# Side-chain swaps in a nanobody against a TerD family protein

The target is a TerD family protein from Actinomycetes, possibly a single domain of it.

Target sequence: MSTINMTKGSAPARMTKSSSIRVRCWWDSRTDYDLYALVVYTDGRVETVATFPAEGVPAQLATADGAVKHLGDVGRQTVGIAEEIIEIALDDAIRAVIPVAYSAQSNGTGSFFEYRVSMELDNGLGDRVVITAENANNNSRIYTCVPGMLENTPDGVNVHALEHYSKPRSENRPLVSLARRGLMKKAEVVTIDMDAGPRNAYK

Starting nanobody, numbered sequentially along the chain: QVQLQESGGGLVQAGGSLRLSCAASGNSFSELIMGWYRQAPGKEREFVAGIDLSVAFYADSVKGRFTISRDNAKNTVYLQMNSLKPEDTAVYYCAAKETGSPSDYWGQGTQVTVSS

The predicted pose of the binder on its target:
Amino acid sequence: MSTINMTKGSAPARMTKSSSIRVRCWWDSRTDYDLYALVVYTDGRVETVATFPAEGVPAQLATADGAVKHLGDVGRQTVGIAEEIIEIALDDAIRAVIPVAYSAQSNGTGSFFEYRVSMELDNGLGDRVVITAENANNNSRIYTCVPGMLENTPDGVNVHALEHYSKPRSENRPLVSLARRGLMKKAEVVTIDMDAGPRNAYK
Amino acid sequence: QVQLQESGGGLVQAGGSLRLSCAASGNSFSELIMGWYRQAPGKEREFVAGIDLSVAFYADSVKGRFTISRDNAKNTVYLQMNSLKPEDTAVYYCAAKETGSPSDYWGQGTQVTVSS
């Protein structure tokens, strides 16, 4: 088993492709975060897996084909640590999966840094990547973090440590898309615009 | 199944230090979320510290004084308690939870008594 601890600015980590990758986020259980995922397909479609809605985007616990699933309540917070899990049955139609941590407690007293929000990706084959909000702004009015991105490539899975944060007091989800970049526009790049997506509802 | 056994409790003067240990039996120790709780007489059991992989979490009342750590080679989690105060007097319980599972496990407790 190998574990790679990543921080913002690290080179992407490579994981062996697996049909079962677990994304686990955890934090100090004194507060209530939600984990959701933005799924970017190779044809440019985007699907959201979340337990709560945004404007114009209903809650759904899985992608239409079931490839990406939110596991819901996975147990008690016995040890002062809360967790949520998204399971990914990776296939060639998926270009990227972007986990998002969101504070339902927009009036809370702490921050992603204070609550030690962390993300683990585990391919079930002995590869593990961990990203912790070590460089988070200690600002309780920042409600959204994208700790990292799982990028599906022909040769494997690239894990990017991002630690992207919303603007203060923003309830908007990230907007993600495929864009053509690079020389002769031959590269498709996943882009993340942190505050440009739909507004979270009922939280 | 996971079984937990605490050790290292005892009597210590205020301002002193003590290190608790919790040995875990069973497979997959590195997959456990480990923690410490305490219960003083007549009070409810309260969270003290937890650790998930290498990321540590603390109750506000112990931050800066207590340190949780783990040794995966020995299947053991530790609680280093410094600058002890009489209000730290309690039975300290080791707890564990499997990641992604509702299952939890508890030790039998070890008494810590801090005298003035």

All structures and effects on binding described here are computational predictions, and none has been measured.

## The three CDRs at the strands and the Val74–Gly80 loop

The first mutant pairs Ile33→Thr in CDR1 with Phe57→Met in CDR2, and the predicted effect on binding is strongly unfavorable relative to the starting design, our initial reference. In the reference, Ile33 rests on target Val79 and Ile81, while Phe57 lies against target Trp26, Trp27, Asp28, Ile81 and Arg116. The mutant has no reliable docked position, so its new contacts cannot be read. Threonine is smaller and more polar than isoleucine, and methionine lacks a flat ring, so either swap could weaken the packing.

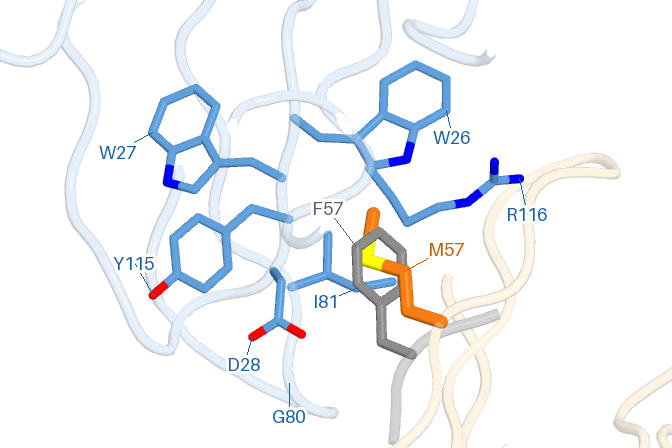
Phe57→Met near target Trp26, Asp28, Ile81 and Arg116, with the old side chain gray, the new one orange and target residues blue. Throughout, dashed lines are the polar contacts of just the one model drawn; the text counts only contacts that most of the models share.

According to the prediction, the mutant with Asp52→Tyr in CDR2 and Pro102→Gly in CDR3 binds far worse than the reference. Asp52 forms a salt bridge with target Arg24 and touches Trp26, whereas Pro102 only grazes the target's loop at Val74, Gly75 and Arg76. The mutant's placement is uncertain. It gives up a charge pair and probably loosens CDR3, and the two effects cannot be separated.

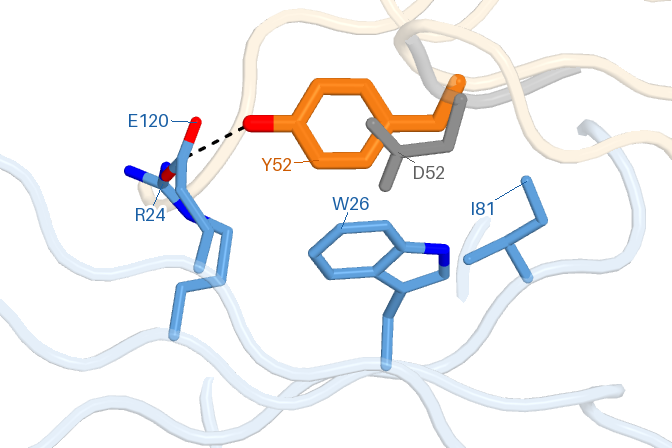
Asp52→Tyr beside target Arg24, Trp26, Ile81 and Glu120.

After Lys97→Glu and Asp104→Ser, both in CDR3, the binder is expected to hold the target much more loosely. Lys97 lies along target Gly75 and Arg76 and forms a salt bridge with Glu83, and Asp104 hydrogen-bonds to target Thr78. No dependable complex emerges. A glutamate at 97 would face another negative charge, a plausible liability, although the shorter side chain at 104 may also contribute.

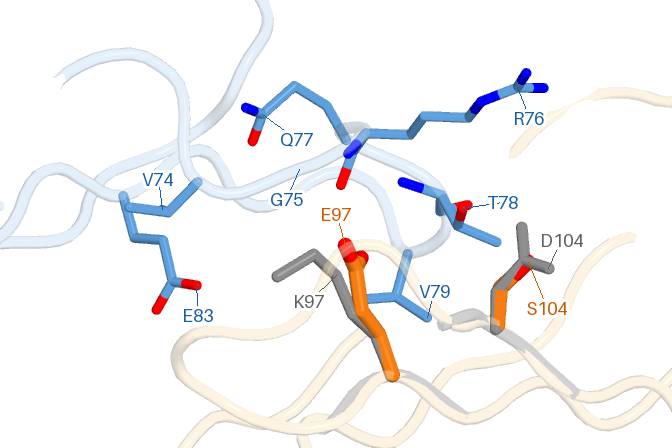
Lys97→Glu and Asp104→Ser laid onto the reference pose, near target Gly75, Arg76, Thr78 and Glu83.

For Ile33→Leu with Phe57→Arg, the computed effect is strongly unfavorable. The binder's orientation is unresolved, leaving only the old contacts to reason from. Leucine branches differently from isoleucine and may fit target Val79 and Ile81 less well. Arginine would bring a positive charge to a partly nonpolar patch that already includes target Arg116.

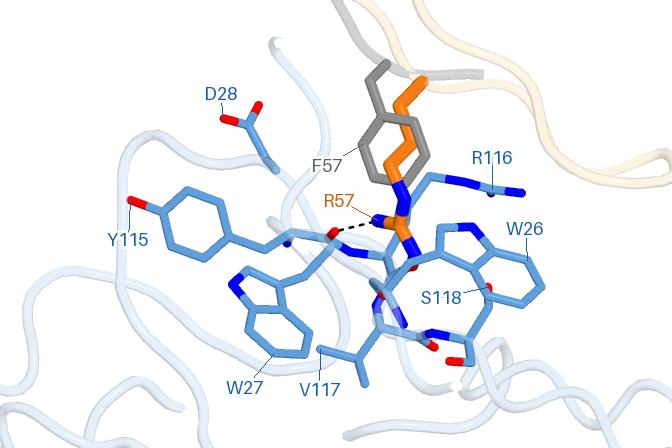
Phe57→Arg near target Trp26, Trp27, Asp28 and Arg116.

The prediction has the Lys97→Ser mutant binding far worse than the reference, with no trustworthy pose. Because this swap stands alone, the loss can be assigned to position 97. Serine is uncharged and short, so it presumably can neither pair with target Glu83 nor cover Gly75 and Arg76.

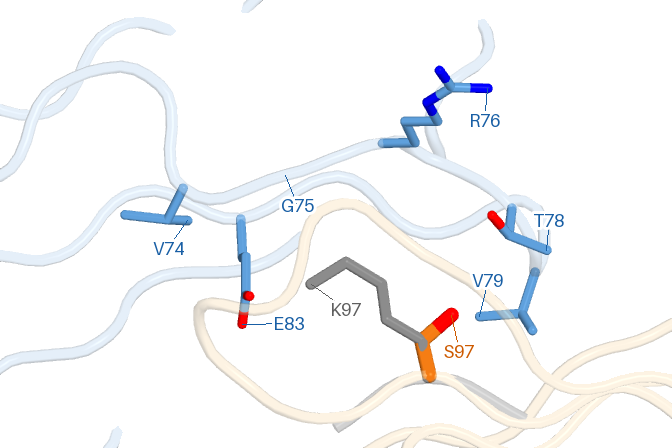
Lys97→Ser laid onto the reference pose, near target Gly75, Arg76 and Glu83.

With Phe57→Ile and the CDR3 swap Gly100→Ala, the modelled hold on the target is much looser. The backbone of Gly100 hydrogen-bonds to target Glu83, and an added methyl group could disturb that geometry. Isoleucine also removes the ring that lies against target Trp26. The mutant cannot be placed with confidence, so both explanations remain open.

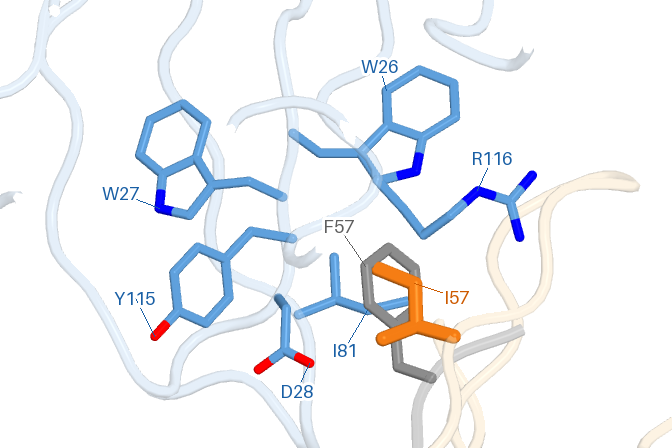
Phe57→Ile near target Trp26, Asp28, Ile81 and Arg116.

Phe57→Leu on its own has a strongly unfavorable predicted effect, and the complex is again poorly defined. Leucine preserves hydrophobic character but offers no broad aromatic face to target Trp26 and its neighbors. With the rest of this reference unchanged, a nonpolar side chain alone is apparently not enough at 57.

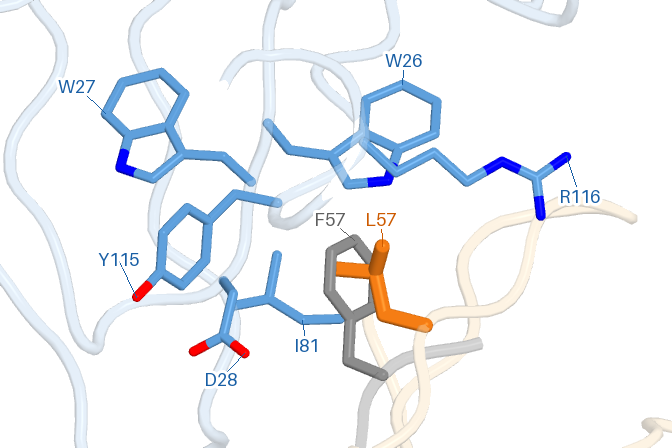
Phe57→Leu near target Trp26, Asp28, Ile81 and Arg116.

The Lys97→Gly mutant is predicted to bind far worse than the reference. Removing the side chain rules out the salt bridge to target Glu83 and frees the backbone, and no convincing pose remains. Together with the serine result, this suggests that lysine's reach and charge help anchor CDR3.

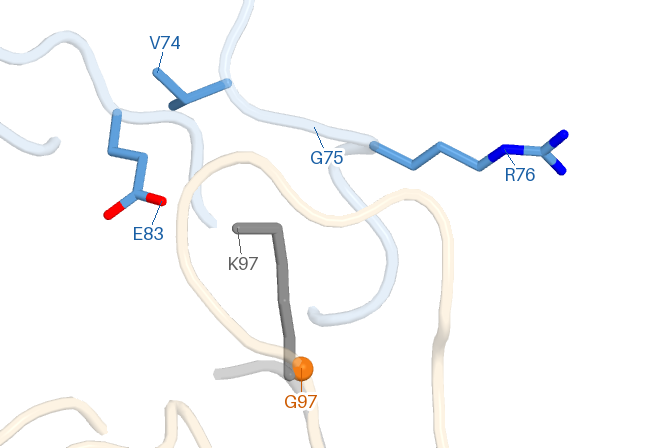
Lys97→Gly laid onto the reference pose, near target Val74, Gly75, Arg76 and Glu83.

After Asp52→Tyr and Lys97→Arg, the binder is expected to hold on more loosely than the reference does. Arginine keeps a positive charge for target Glu83 but has a bulkier tip, and tyrosine forfeits the salt bridge to target Arg24. The docking is too uncertain to show which matters. None of these swaps is carried forward, and the starting design remains the reference.

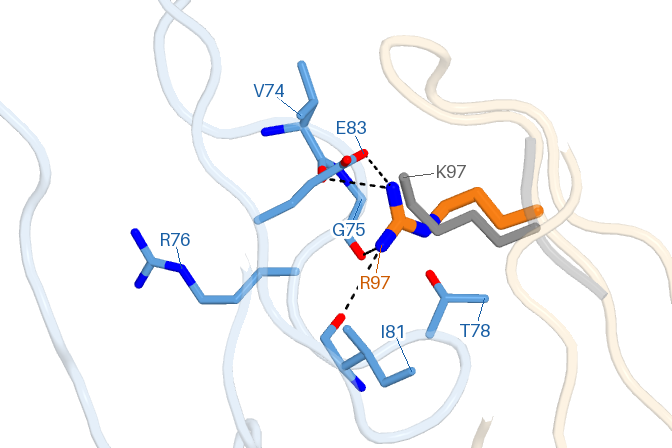
Lys97→Arg near target Gly75, Arg76, Thr78 and Glu83.

## Along the edge of CDR3

For Ser101→Leu, the computed effect is roughly neutral. Serine only brushes target Val74 and Glu83, and leucine does the same. The extra nonpolar surface seems to find nothing to bury itself against, and the reference is unchanged.

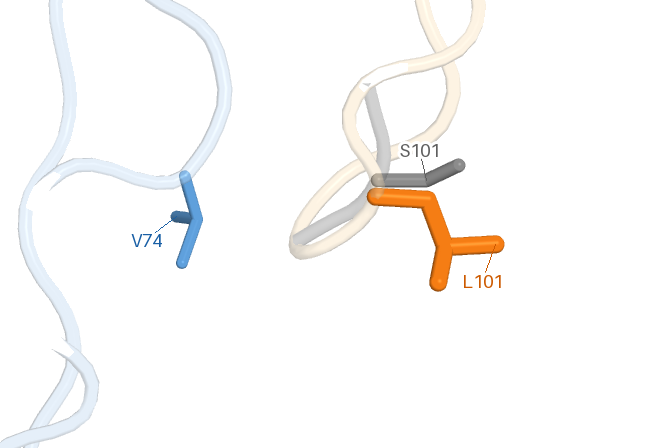
Ser101→Leu beside target Val74.

According to the prediction, the mutant with Met34→Leu in CDR1 and Asp104→Tyr binds better than the reference. Met34 makes only glancing contact with target Val79, and Leu34 has no consistent partner. Tyr104 keeps the aspartate's hydrogen bond and packing with target Thr78, adds hydrogen bonds to the backbone of Gln77 and Thr78, and reaches Val79.

Elsewhere, binder Tyr37 gains a hydrogen bond to the backbone of target Val79, Asp52 meets target Ile81, and Leu53 meets target Val130. Binder Val55 and Trp106 lose their packing on target Arg116 and Thr78, respectively. Fuller coverage of the target's loop could explain the gain, but neither swap is tested alone. Both enter the new reference.

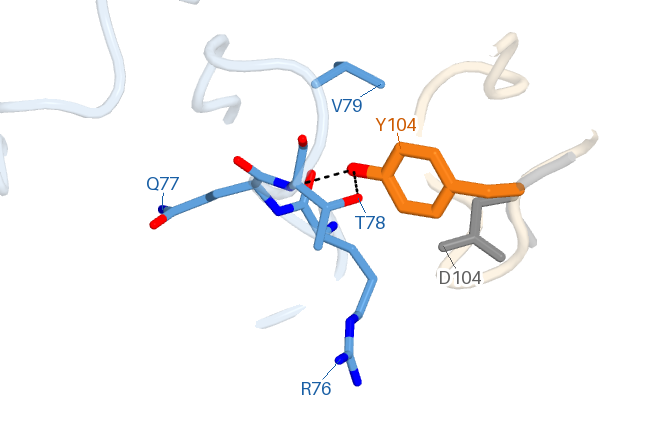
Asp104→Tyr against target Arg76, Gln77, Thr78 and Val79.

## CDR1 and CDR2 across the charged strands

After Glu31→Tyr in CDR1, the binder is expected to hold the target much more tightly. Glu31 forms a salt bridge with target Arg128 but also sits close to the like charges of Glu120 and Asp122. Tyr31 hydrogen-bonds to target Asp122 and packs against Met1, Asp122 and Arg128, while neighboring binder Ser30 gains backbone and side-chain hydrogen bonds to that arginine.

The likely lesson is that a salt bridge must be judged with its surroundings. Here a neutral ring with a hydroxyl avoids the repulsion and engages both acidic and basic residues. This mutant becomes the reference.

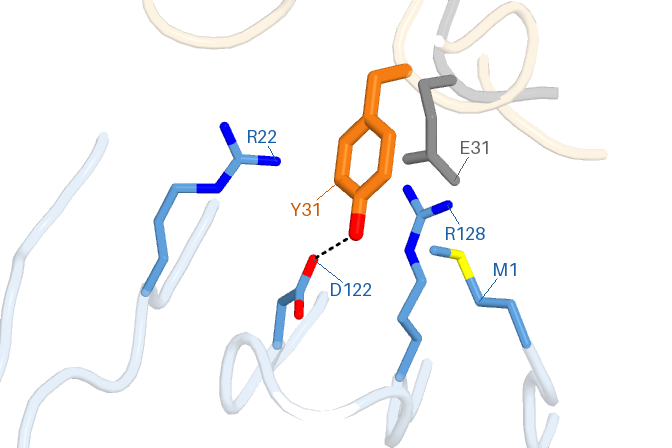
Glu31→Tyr among target Met1, Arg22, Asp122 and Arg128.

For Gly35→Val in CDR1 with Asp52→Glu, the predicted effect is strongly unfavorable. Gly35 lightly touches target Val79, whereas valine makes no steady contact. Glu52 retains the salt bridge to target Arg24 and the packing on Trp26, but loses Ile81. Although binder Val55 picks up target Thr132, the hydrogen bonds from Ser30 to target Arg128 and from Tyr31 to target Asp122 disappear. Added bulk at either position may shift CDR1, and the reference stands.

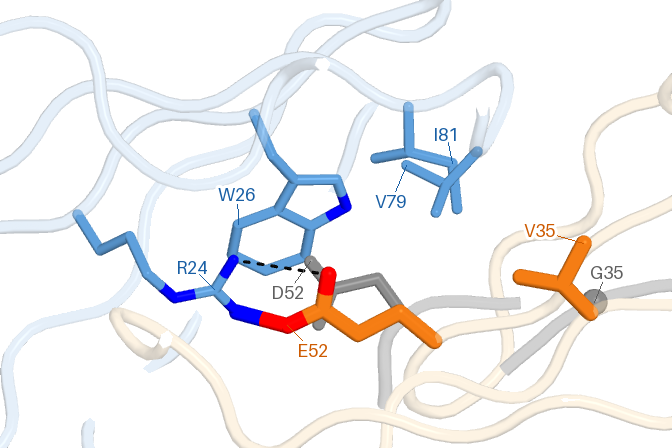
Asp52→Glu and Gly35→Val near target Arg24, Trp26, Val79 and Ile81.

The prediction has the mutant with Asp52→Tyr and Phe57→Val binding better than the reference. In place of the aspartate's salt bridge, Tyr52 hydrogen-bonds to target Arg24, Glu120 and Arg128 and packs on Arg24 and Trp26. Val57 gives up the phenylalanine's contacts with target Trp26 and Trp27, keeps Asp28 and Ile81, and adds Gly80. Binder Val55 now rests on target Trp26 and Arg116, and Ala95 on target Val79, while Thr99 loses its hydrogen bond to target Arg22.

Earlier mutants carrying Tyr52, or lacking Phe57, all fared worse. One reading is that these swaps compensate for each other, with valine making room and tyrosine supplying a ring beside target Trp26. The reference has also changed at 31, 34 and 104 since those mutants, so this coupling is unproven. Both swaps are carried forward.

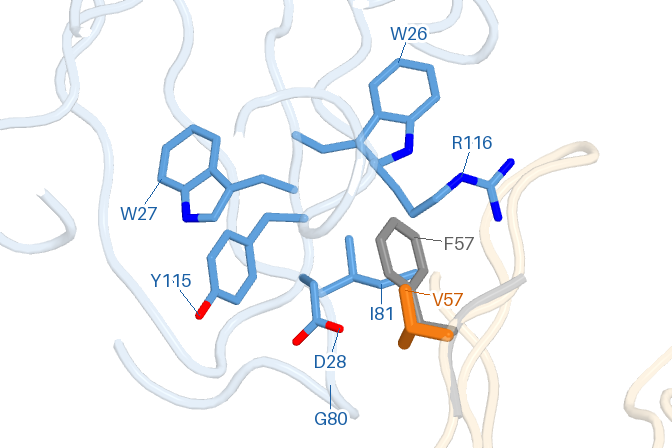
Phe57→Val near target Trp26, Asp28, Gly80 and Ile81.

With Tyr31→Met and Leu34→Val, the modelled hold is looser than that of the reference. Met31 only skims target Arg24, Asp122 and Arg128, losing the tyrosine's packing and its hydrogen bond to Asp122. Binder Ser30 also loses its side-chain hydrogen bond to target Arg128. Position 34 remains marginal to target Val79 with either residue. The contacts point toward the missing ring and hydroxyl, though an internal effect of Val34 cannot be excluded. Neither swap is kept.

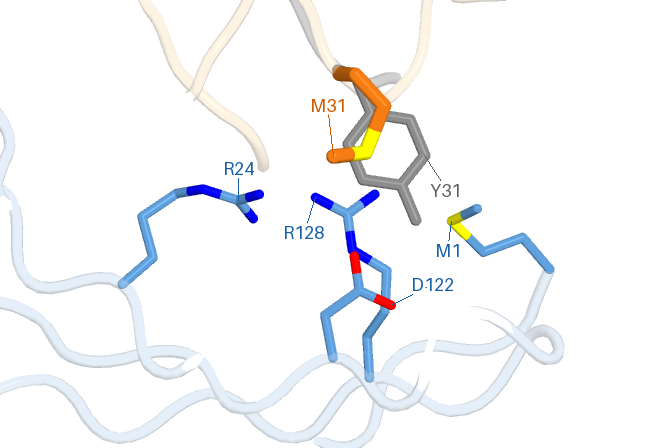
Tyr31→Met near target Met1, Arg24, Asp122 and Arg128.

## CDR3 and the Arg24 patch

For Tyr104→Leu, the computed effect is about neutral. In the current reference, Tyr104 packs on target Gln77 and Val79 without its earlier hydrogen bonds, and leucine keeps only the Gln77 contact. A sizeable uncharged side chain seems sufficient here, which cautions against crediting those hydrogen bonds for the earlier gain. The reference retains tyrosine.

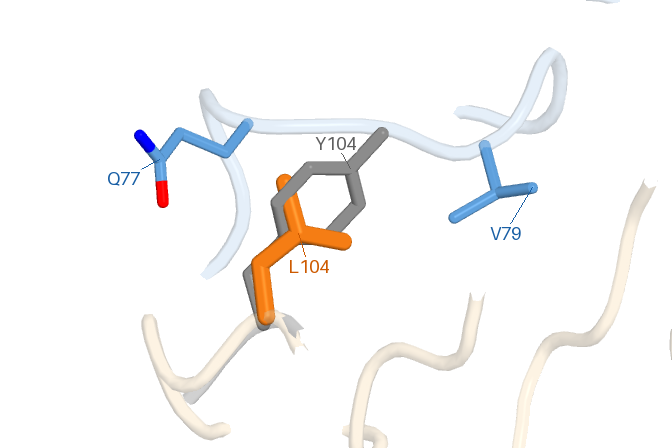
Tyr104→Leu beside target Gln77 and Val79.

According to the prediction, the mutant with Tyr52→Arg and Ser101→Ile binds far worse than the reference. Arg52 still touches target Trp26 and forms a salt bridge with Glu120, but it loses the tyrosine's hydrogen bonds to Arg24 and Arg128 and brings a like charge close to both. Ile101 just grazes target Val74. Binder Tyr104 gains a hydrogen bond to the backbone of target Gln77, while Val55 loses target Trp26 and Lys97 loses target Gln77. Since leucine is tolerated at 101, repulsion at 52 is the likelier cause, though it is not isolated. The reference stands.

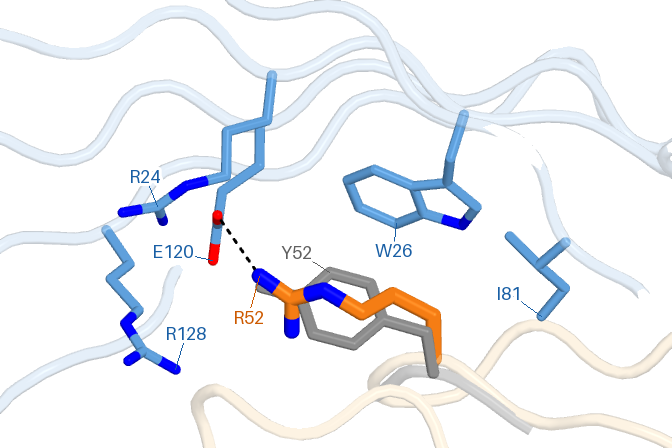
Tyr52→Arg among target Arg24, Trp26, Glu120 and Arg128.

## The assembled interface

The best design overall carries Glu31→Tyr, Met34→Leu, Asp52→Tyr, Phe57→Val and Asp104→Tyr. Its interface is modelled with confidence, and it is predicted to bind far better than the starting nanobody.

Final sequence: QVQLQESGGGLVQAGGSLRLSCAASGNSFSYLILGWYRQAPGKEREFVAGIYLSVAVYADSVKGRFTISRDNAKNTVYLQMNSLKPEDTAVYYCAAKETGSPSYYWGQGTQVTVSS

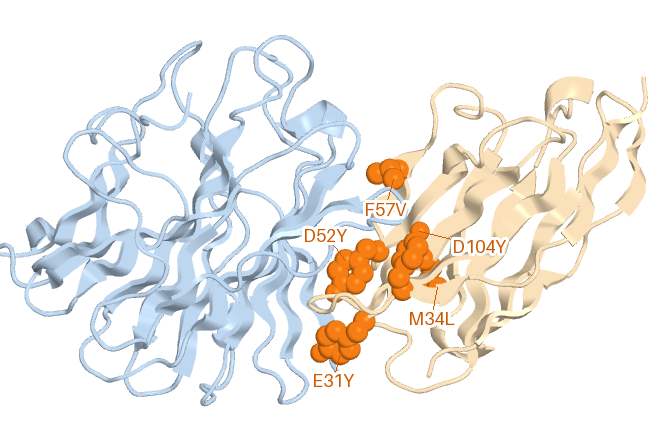
The final complex, with the target pale blue, the binder pale orange and the side chains that differ from the start shown as orange spheres.

## What this target wants from a binder

The target's strands present mixed charges at Arg24, Glu120, Asp122 and Arg128, and the predictions favor meeting them with neutral, hydrogen-bonding aromatics. Tyrosine at binder position 31 has the clearest support. Tyrosine at 52 is favored in combination with Val57 and the earlier swaps, and it helps cover target Trp26.

At target Glu83, the predictions favor keeping binder Lys97 for its salt bridge, along with Gly100, whose backbone bonds to the same residue. Target Val79, Gly80 and Ile81 suit the nonpolar packing of binder Ile33, Tyr37, Phe47, Val57 and Ala95. Either tyrosine or leucine serves at binder position 104 beside target Gln77, while extra bulk at 101 brings no predicted benefit.

The predictions argue against shortening Lys97, against replacing Phe57 with nothing else to cover target Trp26, and against adding a charge that gains a salt bridge at the price of nearby repulsion.